# Substitutions in a nanobody directed at a DUF6894 protein

A glycine, offering bare backbone where its neighbours offer side chains, marked the site on the target, a DUF6894 domain-containing protein from Sphingomonas. The site extended from the glycine's strand to an adjacent helix.

Target sequence: MPRFDIHIDDGELTGSGVGCTFPDMDAAVAATVHAASLKAEERALCGHRAQRLVCEVLEHGTKNRRHFDVVLRASIP

Starting nanobody: QVQLVESGGGLVQAGGSLRLSCAASESLSSFSRIGWFRQAPGPEREFVATIDIIGDFIYYRNSVKGRFTISRDNAKNTVYLQMNNMKPEDTAVYYCAAARNPGYQYASLYQYWGQGTQVTVSS

In silico complex, binder last:
Amino acid sequence: MPRFDIHIDDGELTGSGVGCTFPDMDAAVAATVHAASLKAEERALCGHRAQRLVCEVLEHGTKNRRHFDVVLRASIP
Amino acid sequence: QVQLVESGGGLVQAGGSLRLSCAASESLSSFSRIGWFRQAPGPEREFVATIDIIGDFIYYRNSVKGRFTISRDNAKNTVYLQMNNMKPEDTAVYYCAAARNPGYQYASLYQYWGQGTQVTVSS
């Protein structure tokens, strides 16, 4: 299975996973979204109601990469 | 009874390096997270770095990323913080902390704490 590097930056902390194994890029991105969501949940419990987590996923041995944001916002009508 | 014991603190010149150690009284695999906080004069302990023991995922405070490296030796039940290119603002008491529950940057989510080791960076 291919290997990936994952980075998640919430502006204060950077989380990194080096050489993580996933079936493909879509699976690696889904796992990154999940990890970013858990991090955002912790921050929301501590008062951060609007967050933008900058994510990067890089596939080893290729030029394939994804840059994307995970955004959490509480919107109460 | 979990005990965490820090060592390796001291005085260093700006630009210098120190290596902190945290010896745990039990296997590192019993924790979900183990890492480092620091407290300068002021009310709050500041997150520095943590290892997700199971996932081998590492989190750094952005101001130390690239200068500090967290690592572990499972056979010695020990976590290390290698601090390079140190700056006066790194001056603090450094605490080892561990948790069995999920958590990243907030000290209130860590269950076990060491006594702290003083690190002083002179200009």

All structures were predicted, and each effect was derived by comparing modelled interfaces rather than by measurement. Numbering is sequential along each chain and follows no antibody scheme.

Initially, binder Ile58 and Tyr60 paired their backbones with target Ser16 and Thr14, on either side of that glycine, Gly15. The binder's CDR3 loop met the target helix around Glu42. Each variant was built from and compared with the reference, the best design up to that point.

## Asparagine at 57

The first variant carried asparagine in place of Phe57, and predicted binding worsened greatly. This CDR2 phenylalanine had covered target Ile6, Gly15, Ser16 and Gly17. A small polar amide probably suited that surface poorly, although the variant could not be placed reliably enough to assess its contacts.

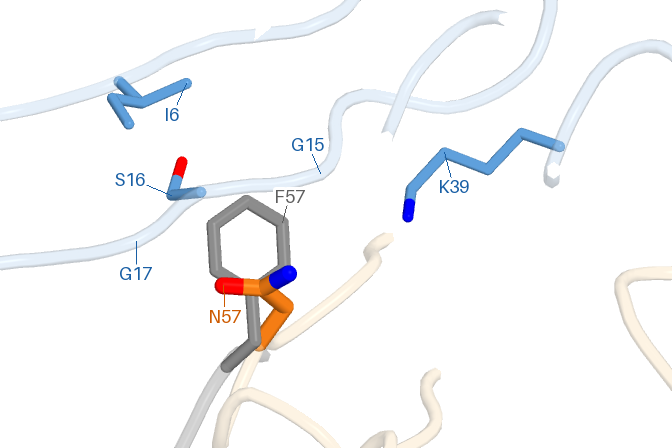
Asparagine (orange) in place of Phe57 (gray), with target residues including Ile6 and Gly15 in blue. In every panel, a dashed line is a polar contact in that particular model; the text counts only contacts that most of the models share.

## Alanine at 32 and glutamate at 59

When alanine in place of Ser32 and glutamate in place of Tyr59 were included, the binder was predicted to outbind the reference. Position 32, in CDR1, had no stable contact before or after. Glu59, in CDR2, stayed against target Gly15 and replaced packing against target Lys39 with a salt bridge. That charge pairing may have helped, though it was not isolated. Both substitutions were kept.

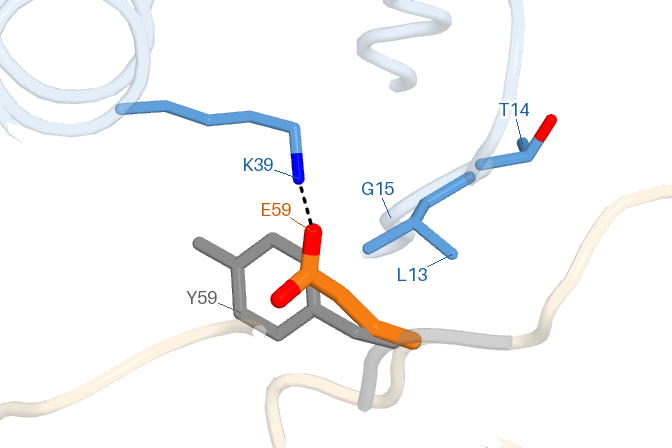
Glutamate in place of Tyr59, with target Gly15 and Lys39.

## Tryptophan at 59

Computed binding by the variant with tryptophan in place of Glu59 far surpassed that of the reference. The salt bridge disappeared, but the indole spanned target Ile8, Leu13, Thr14, Gly15 and Lys39. Broad, largely nonpolar packing apparently outweighed the charge pair, and this variant became the reference.

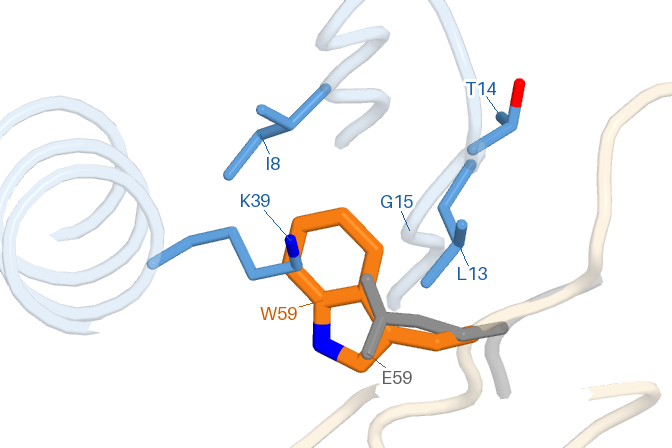
Tryptophan in place of Glu59, with target Ile8, Leu13, Gly15 and Lys39.

## Threonine at 58 and phenylalanine at 106

In the variant with threonine in place of Ile58 and phenylalanine in place of Tyr106, the modelled association was about as strong as in the reference. Thr58 added a hydrogen bond to the backbone of target Ser16. Phe106, in CDR3, met target Glu42, Arg43 and Cys46 as tyrosine had, suggesting that the hydroxyl was dispensable. Neither substitution was kept.

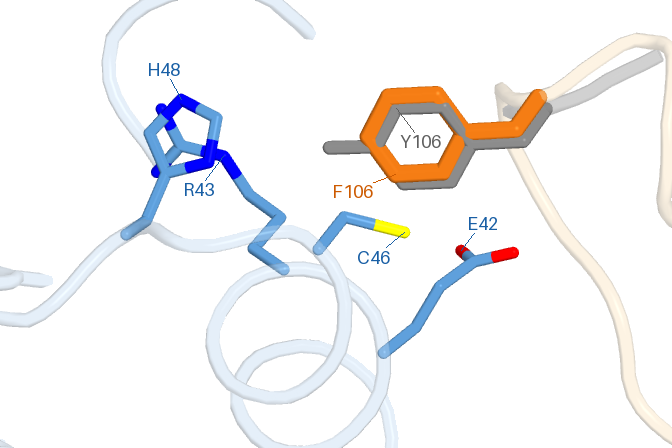
Phenylalanine in place of Tyr106, with target Glu42, Arg43 and Cys46.

## Serine at 57 and phenylalanine at 58

With serine in place of Phe57 and phenylalanine in place of Ile58, predicted binding worsened sharply. Serine only grazed target Ser16 and Gly17, while Phe58 simply preserved the backbone pairing. A ring moved one position along apparently could not cover the same patch, consistent with the alternating direction of side chains in a strand.

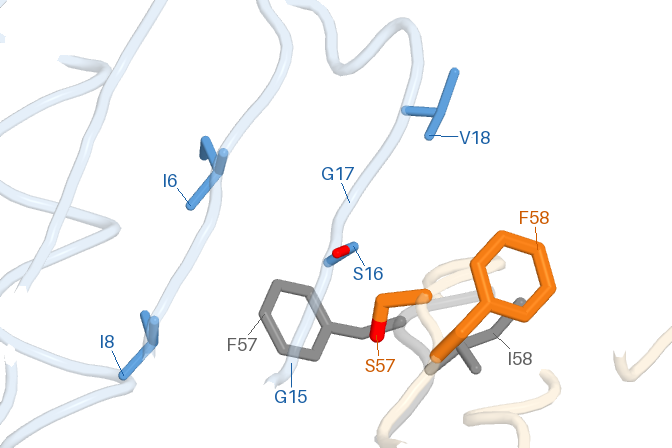
Serine and phenylalanine in place of Phe57 and Ile58, with target Ile6, Ser16 and Gly17.

## Histidine at 57 and glutamate at 109

The binder received histidine in place of Phe57 and glutamate in place of Leu109. The computed outcome was a large decline. The more polar ring retained only target Gly17, and position 109, in CDR3, lost its contact with target Glu42, possibly through charge repulsion. Binder Tyr104 also changed partners, so the disturbance spread beyond the substituted sites.

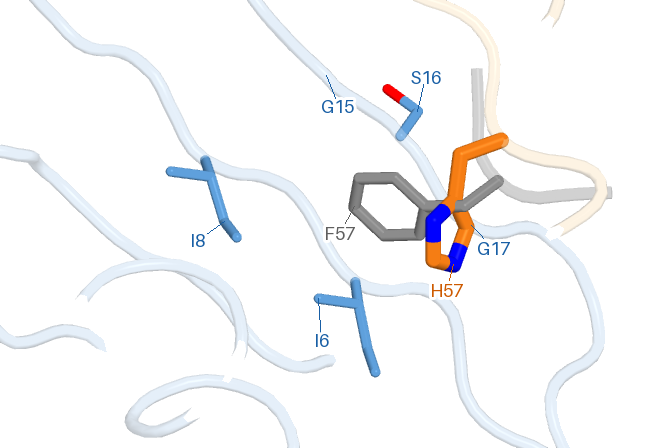
Histidine in place of Phe57, with target Ile6, Gly15 and Gly17.

## Tyrosine at 105 and arginine at 106

For tyrosine in place of Gln105 and arginine in place of Tyr106, the predicted consequence was weaker binding. Gln105, in CDR3, had hydrogen-bonded to target Glu12 and Lys39; tyrosine lay against the helix without either bond. Arg106 kept target Cys46 but no longer packed against Glu42 or Arg43. Either loss could have contributed.

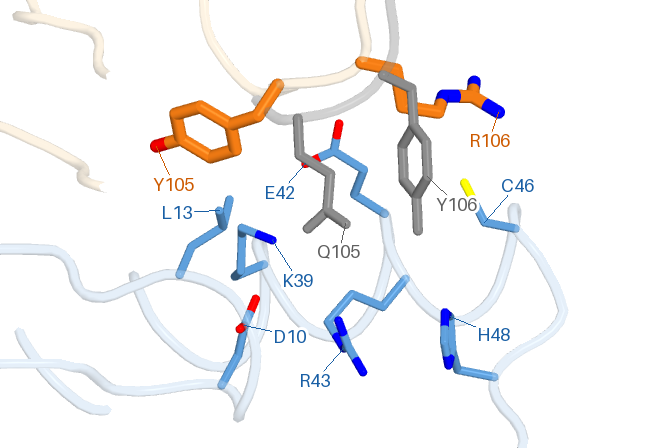
Tyrosine and arginine in place of Gln105 and Tyr106, with target Lys39, Glu42 and Cys46.

## Tyrosine at 59 and glutamate at 105

With tyrosine in place of Trp59 and glutamate in place of Gln105 included, the binder was expected to underperform the reference. The smaller ring no longer reached target Ile8. Glu105 formed salt bridges with target Lys39 and Arg43 but also approached the target's acidic Asp10, Glu12 and Glu42, which may have offset the attraction.

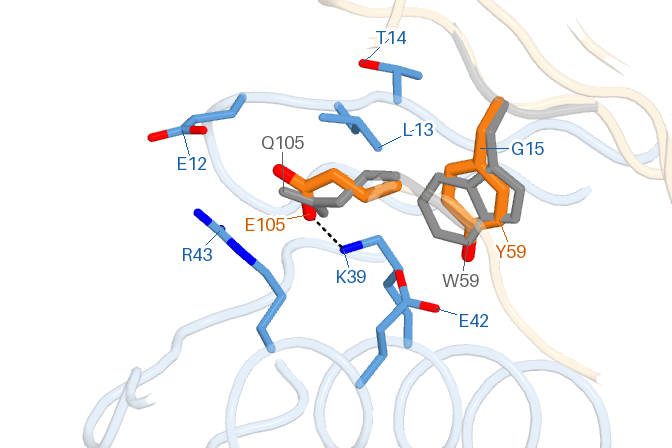
Tyrosine and glutamate in place of Trp59 and Gln105, with target Glu12, Lys39 and Arg43.

## Tyrosine at 57 and 59

Modelled binding by the variant with tyrosine in place of both Phe57 and Trp59 trailed far behind that of the reference. Tyr57 merely brushed target Ser16 and Cys20, and Tyr59 retained only Gly15. The hydroxyl at 57 may have been hard to bury, but its effect could not be separated from the loss of the indole.

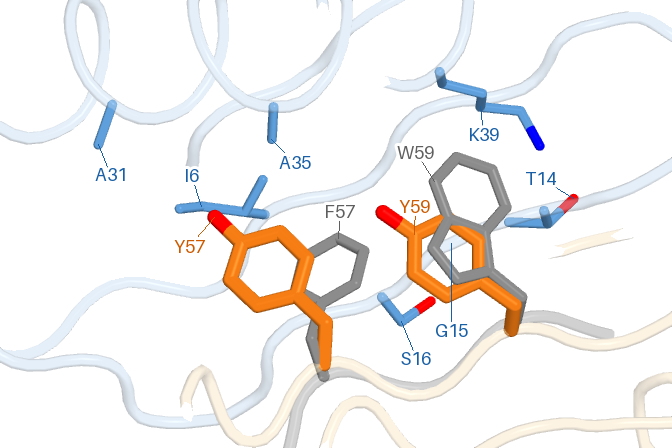
Tyrosine in place of Phe57 and Trp59, with target Ile6, Gly15 and Ser16.

## Histidine at 106 and isoleucine at 109

In the variant with histidine in place of Tyr106 and isoleucine in place of Leu109, the predicted association was weaker than in the reference. His106 touched only target Cys46, and the differently branched Ile109 lost target Glu42. Binder Tyr104 and Gln105 also shed contacts, suggesting a less well seated CDR3.

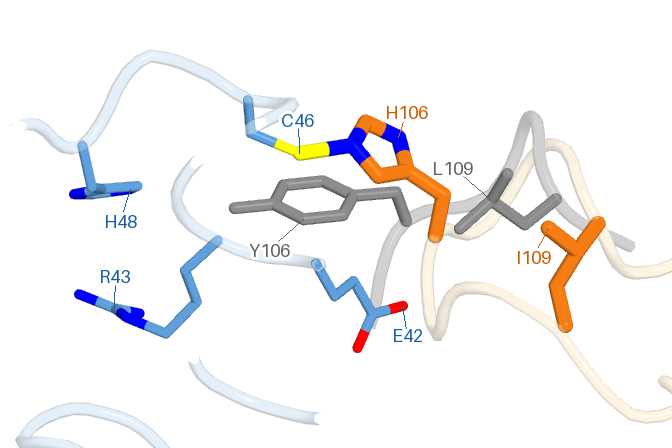
Histidine and isoleucine in place of Tyr106 and Leu109, with target Glu42 and Cys46.

## Tryptophan at 103 and leucine at 106

With tryptophan in place of Gly103 and leucine in place of Tyr106, computed binding worsened. Gly103 had skimmed target Glu42, whereas tryptophan found no lasting partner. Leu106 exchanged the tyrosine's contacts for target Leu45, and binder Tyr104 lost target Lys39 and Glu42. The added bulk may have displaced CDR3.

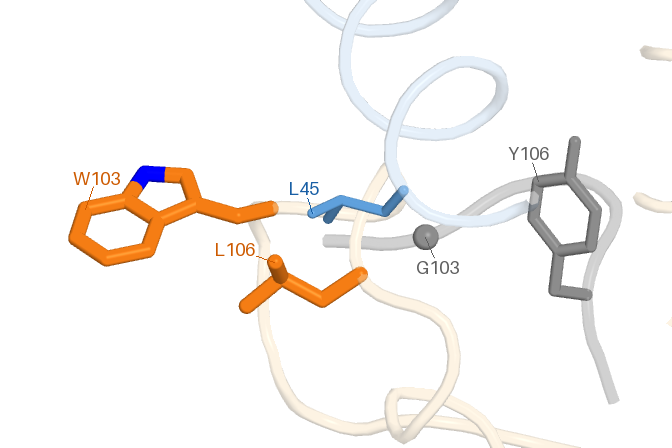
Tryptophan and leucine in place of Gly103 and Tyr106, with target Leu45 and the old binder overlaid on the new pose.

## Histidine at 57 and leucine at 58

The substitutions were histidine in place of Phe57 and leucine in place of Ile58. The predicted outcome was a steep decline. Leu58 maintained the backbone pairing, but His57 rested on target Ser16 alone. A new salt bridge from binder Arg33 to target Glu42 evidently did not compensate.

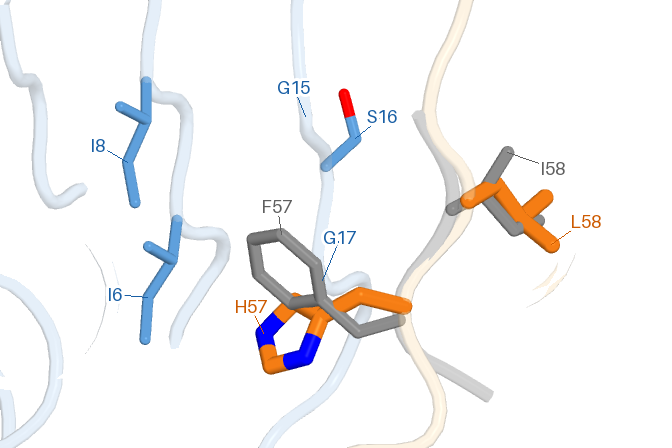
Histidine and leucine in place of Phe57 and Ile58, with target Ile6 and Ser16.

## Valine at 58 and alanine at 103

For valine in place of Ile58 and alanine in place of Gly103, the modelled consequence was stronger binding. Val58 added packing to its backbone bond with target Ser16, and binder Phe57 now reached target Ile8. Ala103, like glycine, scarcely met target Glu42. The smaller valine may have let CDR2 settle closer, but neither substitution was tested alone. Both entered the reference.

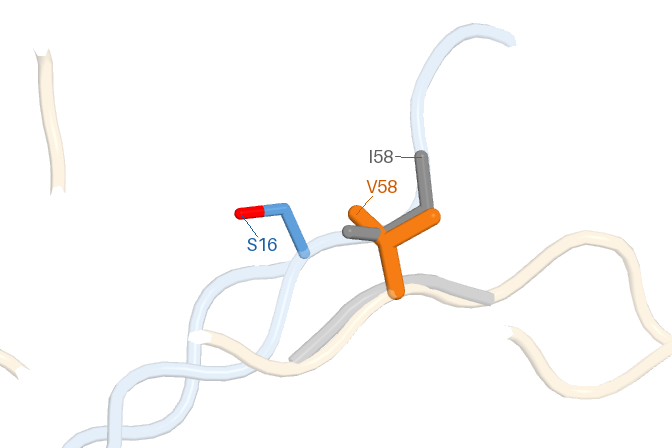
Valine in place of Ile58, with target Ser16.

## Tyrosine at 59 and glutamate at 108

When tyrosine in place of Trp59 and glutamate in place of Ser108 were included, the binder was predicted to underperform the reference by a wide margin. Tyr59 kept only target Gly15, and binder Phe57 lost target Ile8 and Gly15, hinting that the two rings packed interdependently. Glu108, in CDR3, made glancing contact with target Cys46, where serine had lacked a stable partner.

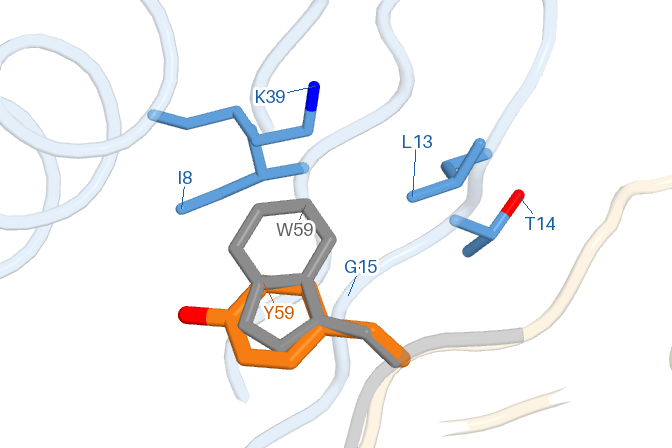
Tyrosine in place of Trp59, with target Ile8, Gly15 and Lys39.

## Aspartate at 106

Computed binding by the variant with aspartate in place of Tyr106 resembled that of the reference. Aspartate gave up target Arg43 and Cys46 and sat against the like-charged Glu42, with which it gained a backbone hydrogen bond. These contacts did not readily explain the tolerance. Tyrosine was retained.

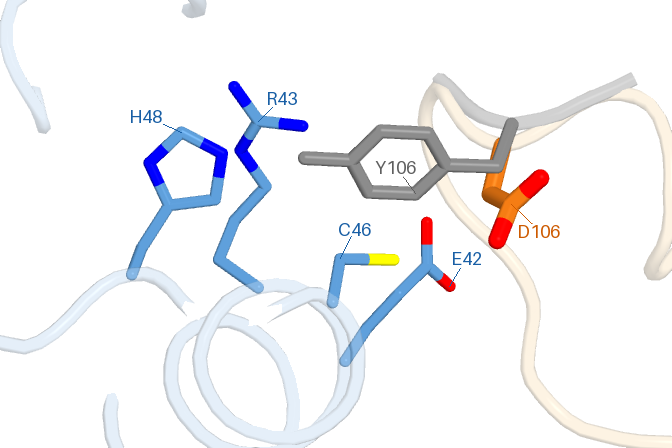
Aspartate in place of Tyr106, with target Glu42, Arg43 and Cys46.

## Tyrosine at 59

With tyrosine in place of Trp59 as the sole substitution, predicted binding worsened greatly. Tyrosine held target Gly15 but relinquished Ile8, Leu13, Thr14 and Lys39, and binder Phe57 also lost target Ile8. Aromatic character alone therefore seemed insufficient without the indole's breadth.

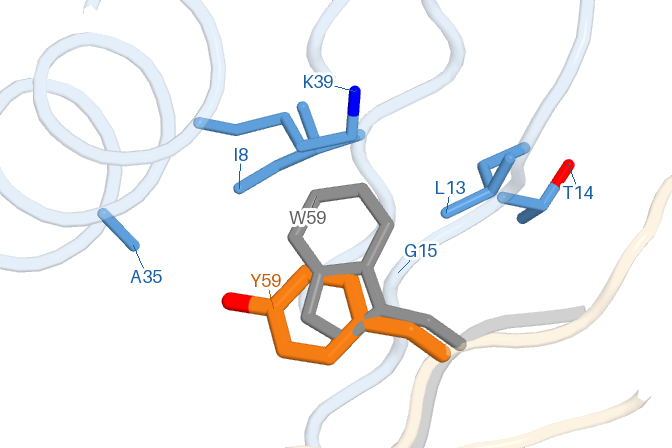
Tyrosine in place of Trp59, with target Ile8, Leu13, Gly15 and Lys39.

## Leucine at 57

The binder received leucine in place of Phe57. The modelled outcome was essentially no change in binding. Leucine contacted only target Ser16, and binder Trp59 lost target Leu13, so the contacts did not account for the result. Nonpolar character may have mattered more here than a ring. Phenylalanine stayed.

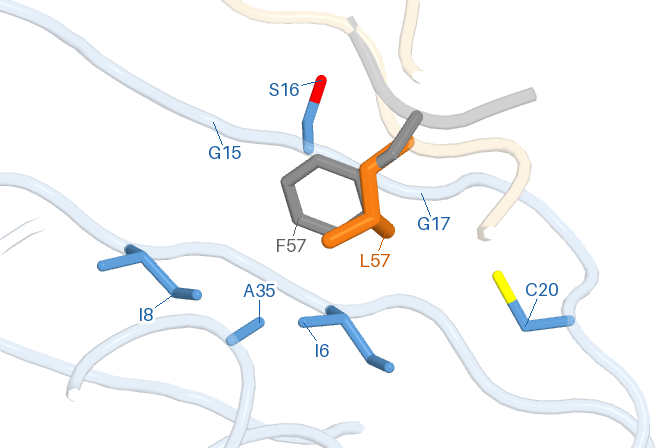
Leucine in place of Phe57, with target Ile6, Ile8 and Ser16.

## Tyrosine at 59 and isoleucine at 104

For tyrosine in place of Trp59 and isoleucine in place of Tyr104, the computed consequence was weaker binding. Ile104, in CDR3, preserved contacts with target Lys39 and Glu42 but lost Leu38. Tyr59 retained target Lys39 as well as Gly15, perhaps explaining a milder decline than with Tyr59 alone.

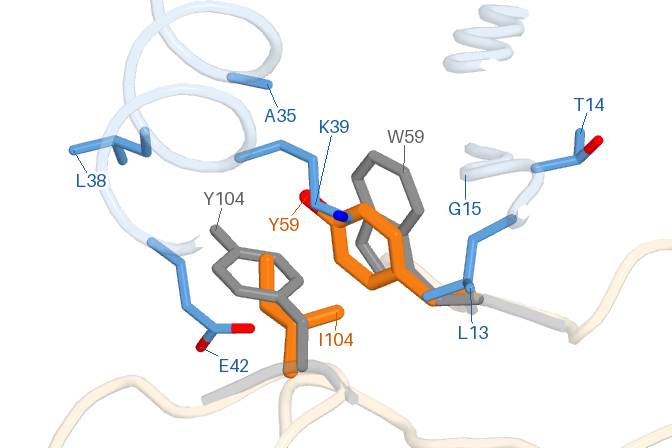
Tyrosine and isoleucine in place of Trp59 and Tyr104, with target Gly15, Leu38 and Lys39.

## Tyrosine at 59 and alanine at 109

With tyrosine in place of Trp59 and alanine in place of Leu109 included, the binder was expected to fall far short of the reference. Tyr59 again held only target Gly15, and the short alanine hardly reached target Glu42. Because Tyr59 alone had produced a large decline, alanine's contribution remained uncertain.

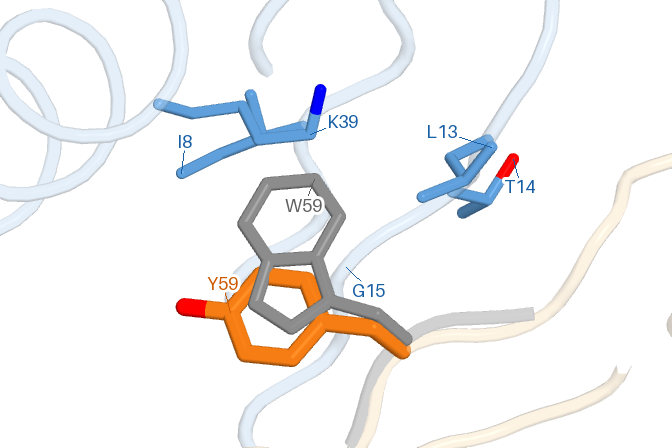
Tyrosine in place of Trp59, with target Leu13, Gly15 and Lys39.

## The resulting design and the target's preferences

The best design carried alanine in place of Ser32, valine in place of Ile58, tryptophan in place of Tyr59 and alanine in place of Gly103. Its interface was modelled with confidence, and its predicted binding far exceeded that of the starting nanobody.

Final sequence: QVQLVESGGGLVQAGGSLRLSCAASESLSSFARIGWFRQAPGPEREFVATIDIIGDFVWYRNSVKGRFTISRDNAKNTVYLQMNNMKPEDTAVYYCAAARNPAYQYASLYQYWGQGTQVTVSS

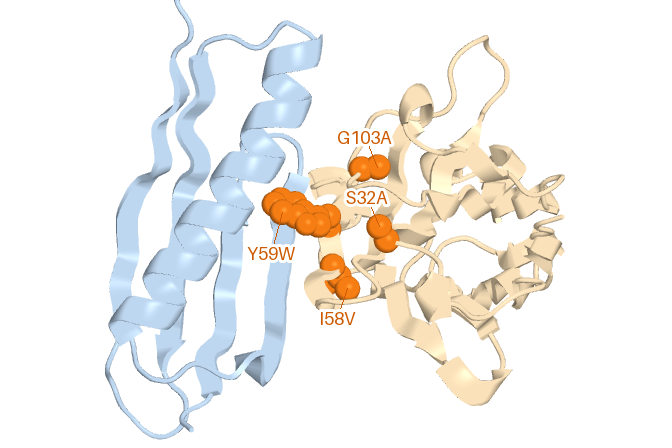
The final complex, with the target pale blue, the binder pale orange and side chains that differ from the start as orange spheres.

The predictions favored nonpolar side chains over the target's glycine-rich strand: above all tryptophan at binder position 59, with phenylalanine or leucine at 57. Binder position 58 kept its backbone pairing with every side chain tried, and valine was favored there in combination with Ala103. The binder's framework supplied contacts that were never varied, through Phe47, Tyr60, Lys65 and the extensively hydrogen-bonded Asn62.

Around the target's charged helix, the predictions favored retaining binder Tyr104 and Leu109 for packing and the neutral Gln105 for hydrogen bonding, although the evidence came only from paired substitutions. Binder position 106 was more permissive, accepting aspartate and, alongside Thr58, phenylalanine. The clearest choices to avoid were tyrosine at 59 and asparagine at 57. Serine, histidine or tyrosine at 57 and tryptophan at 103 were also disfavored in every combination in which they appeared.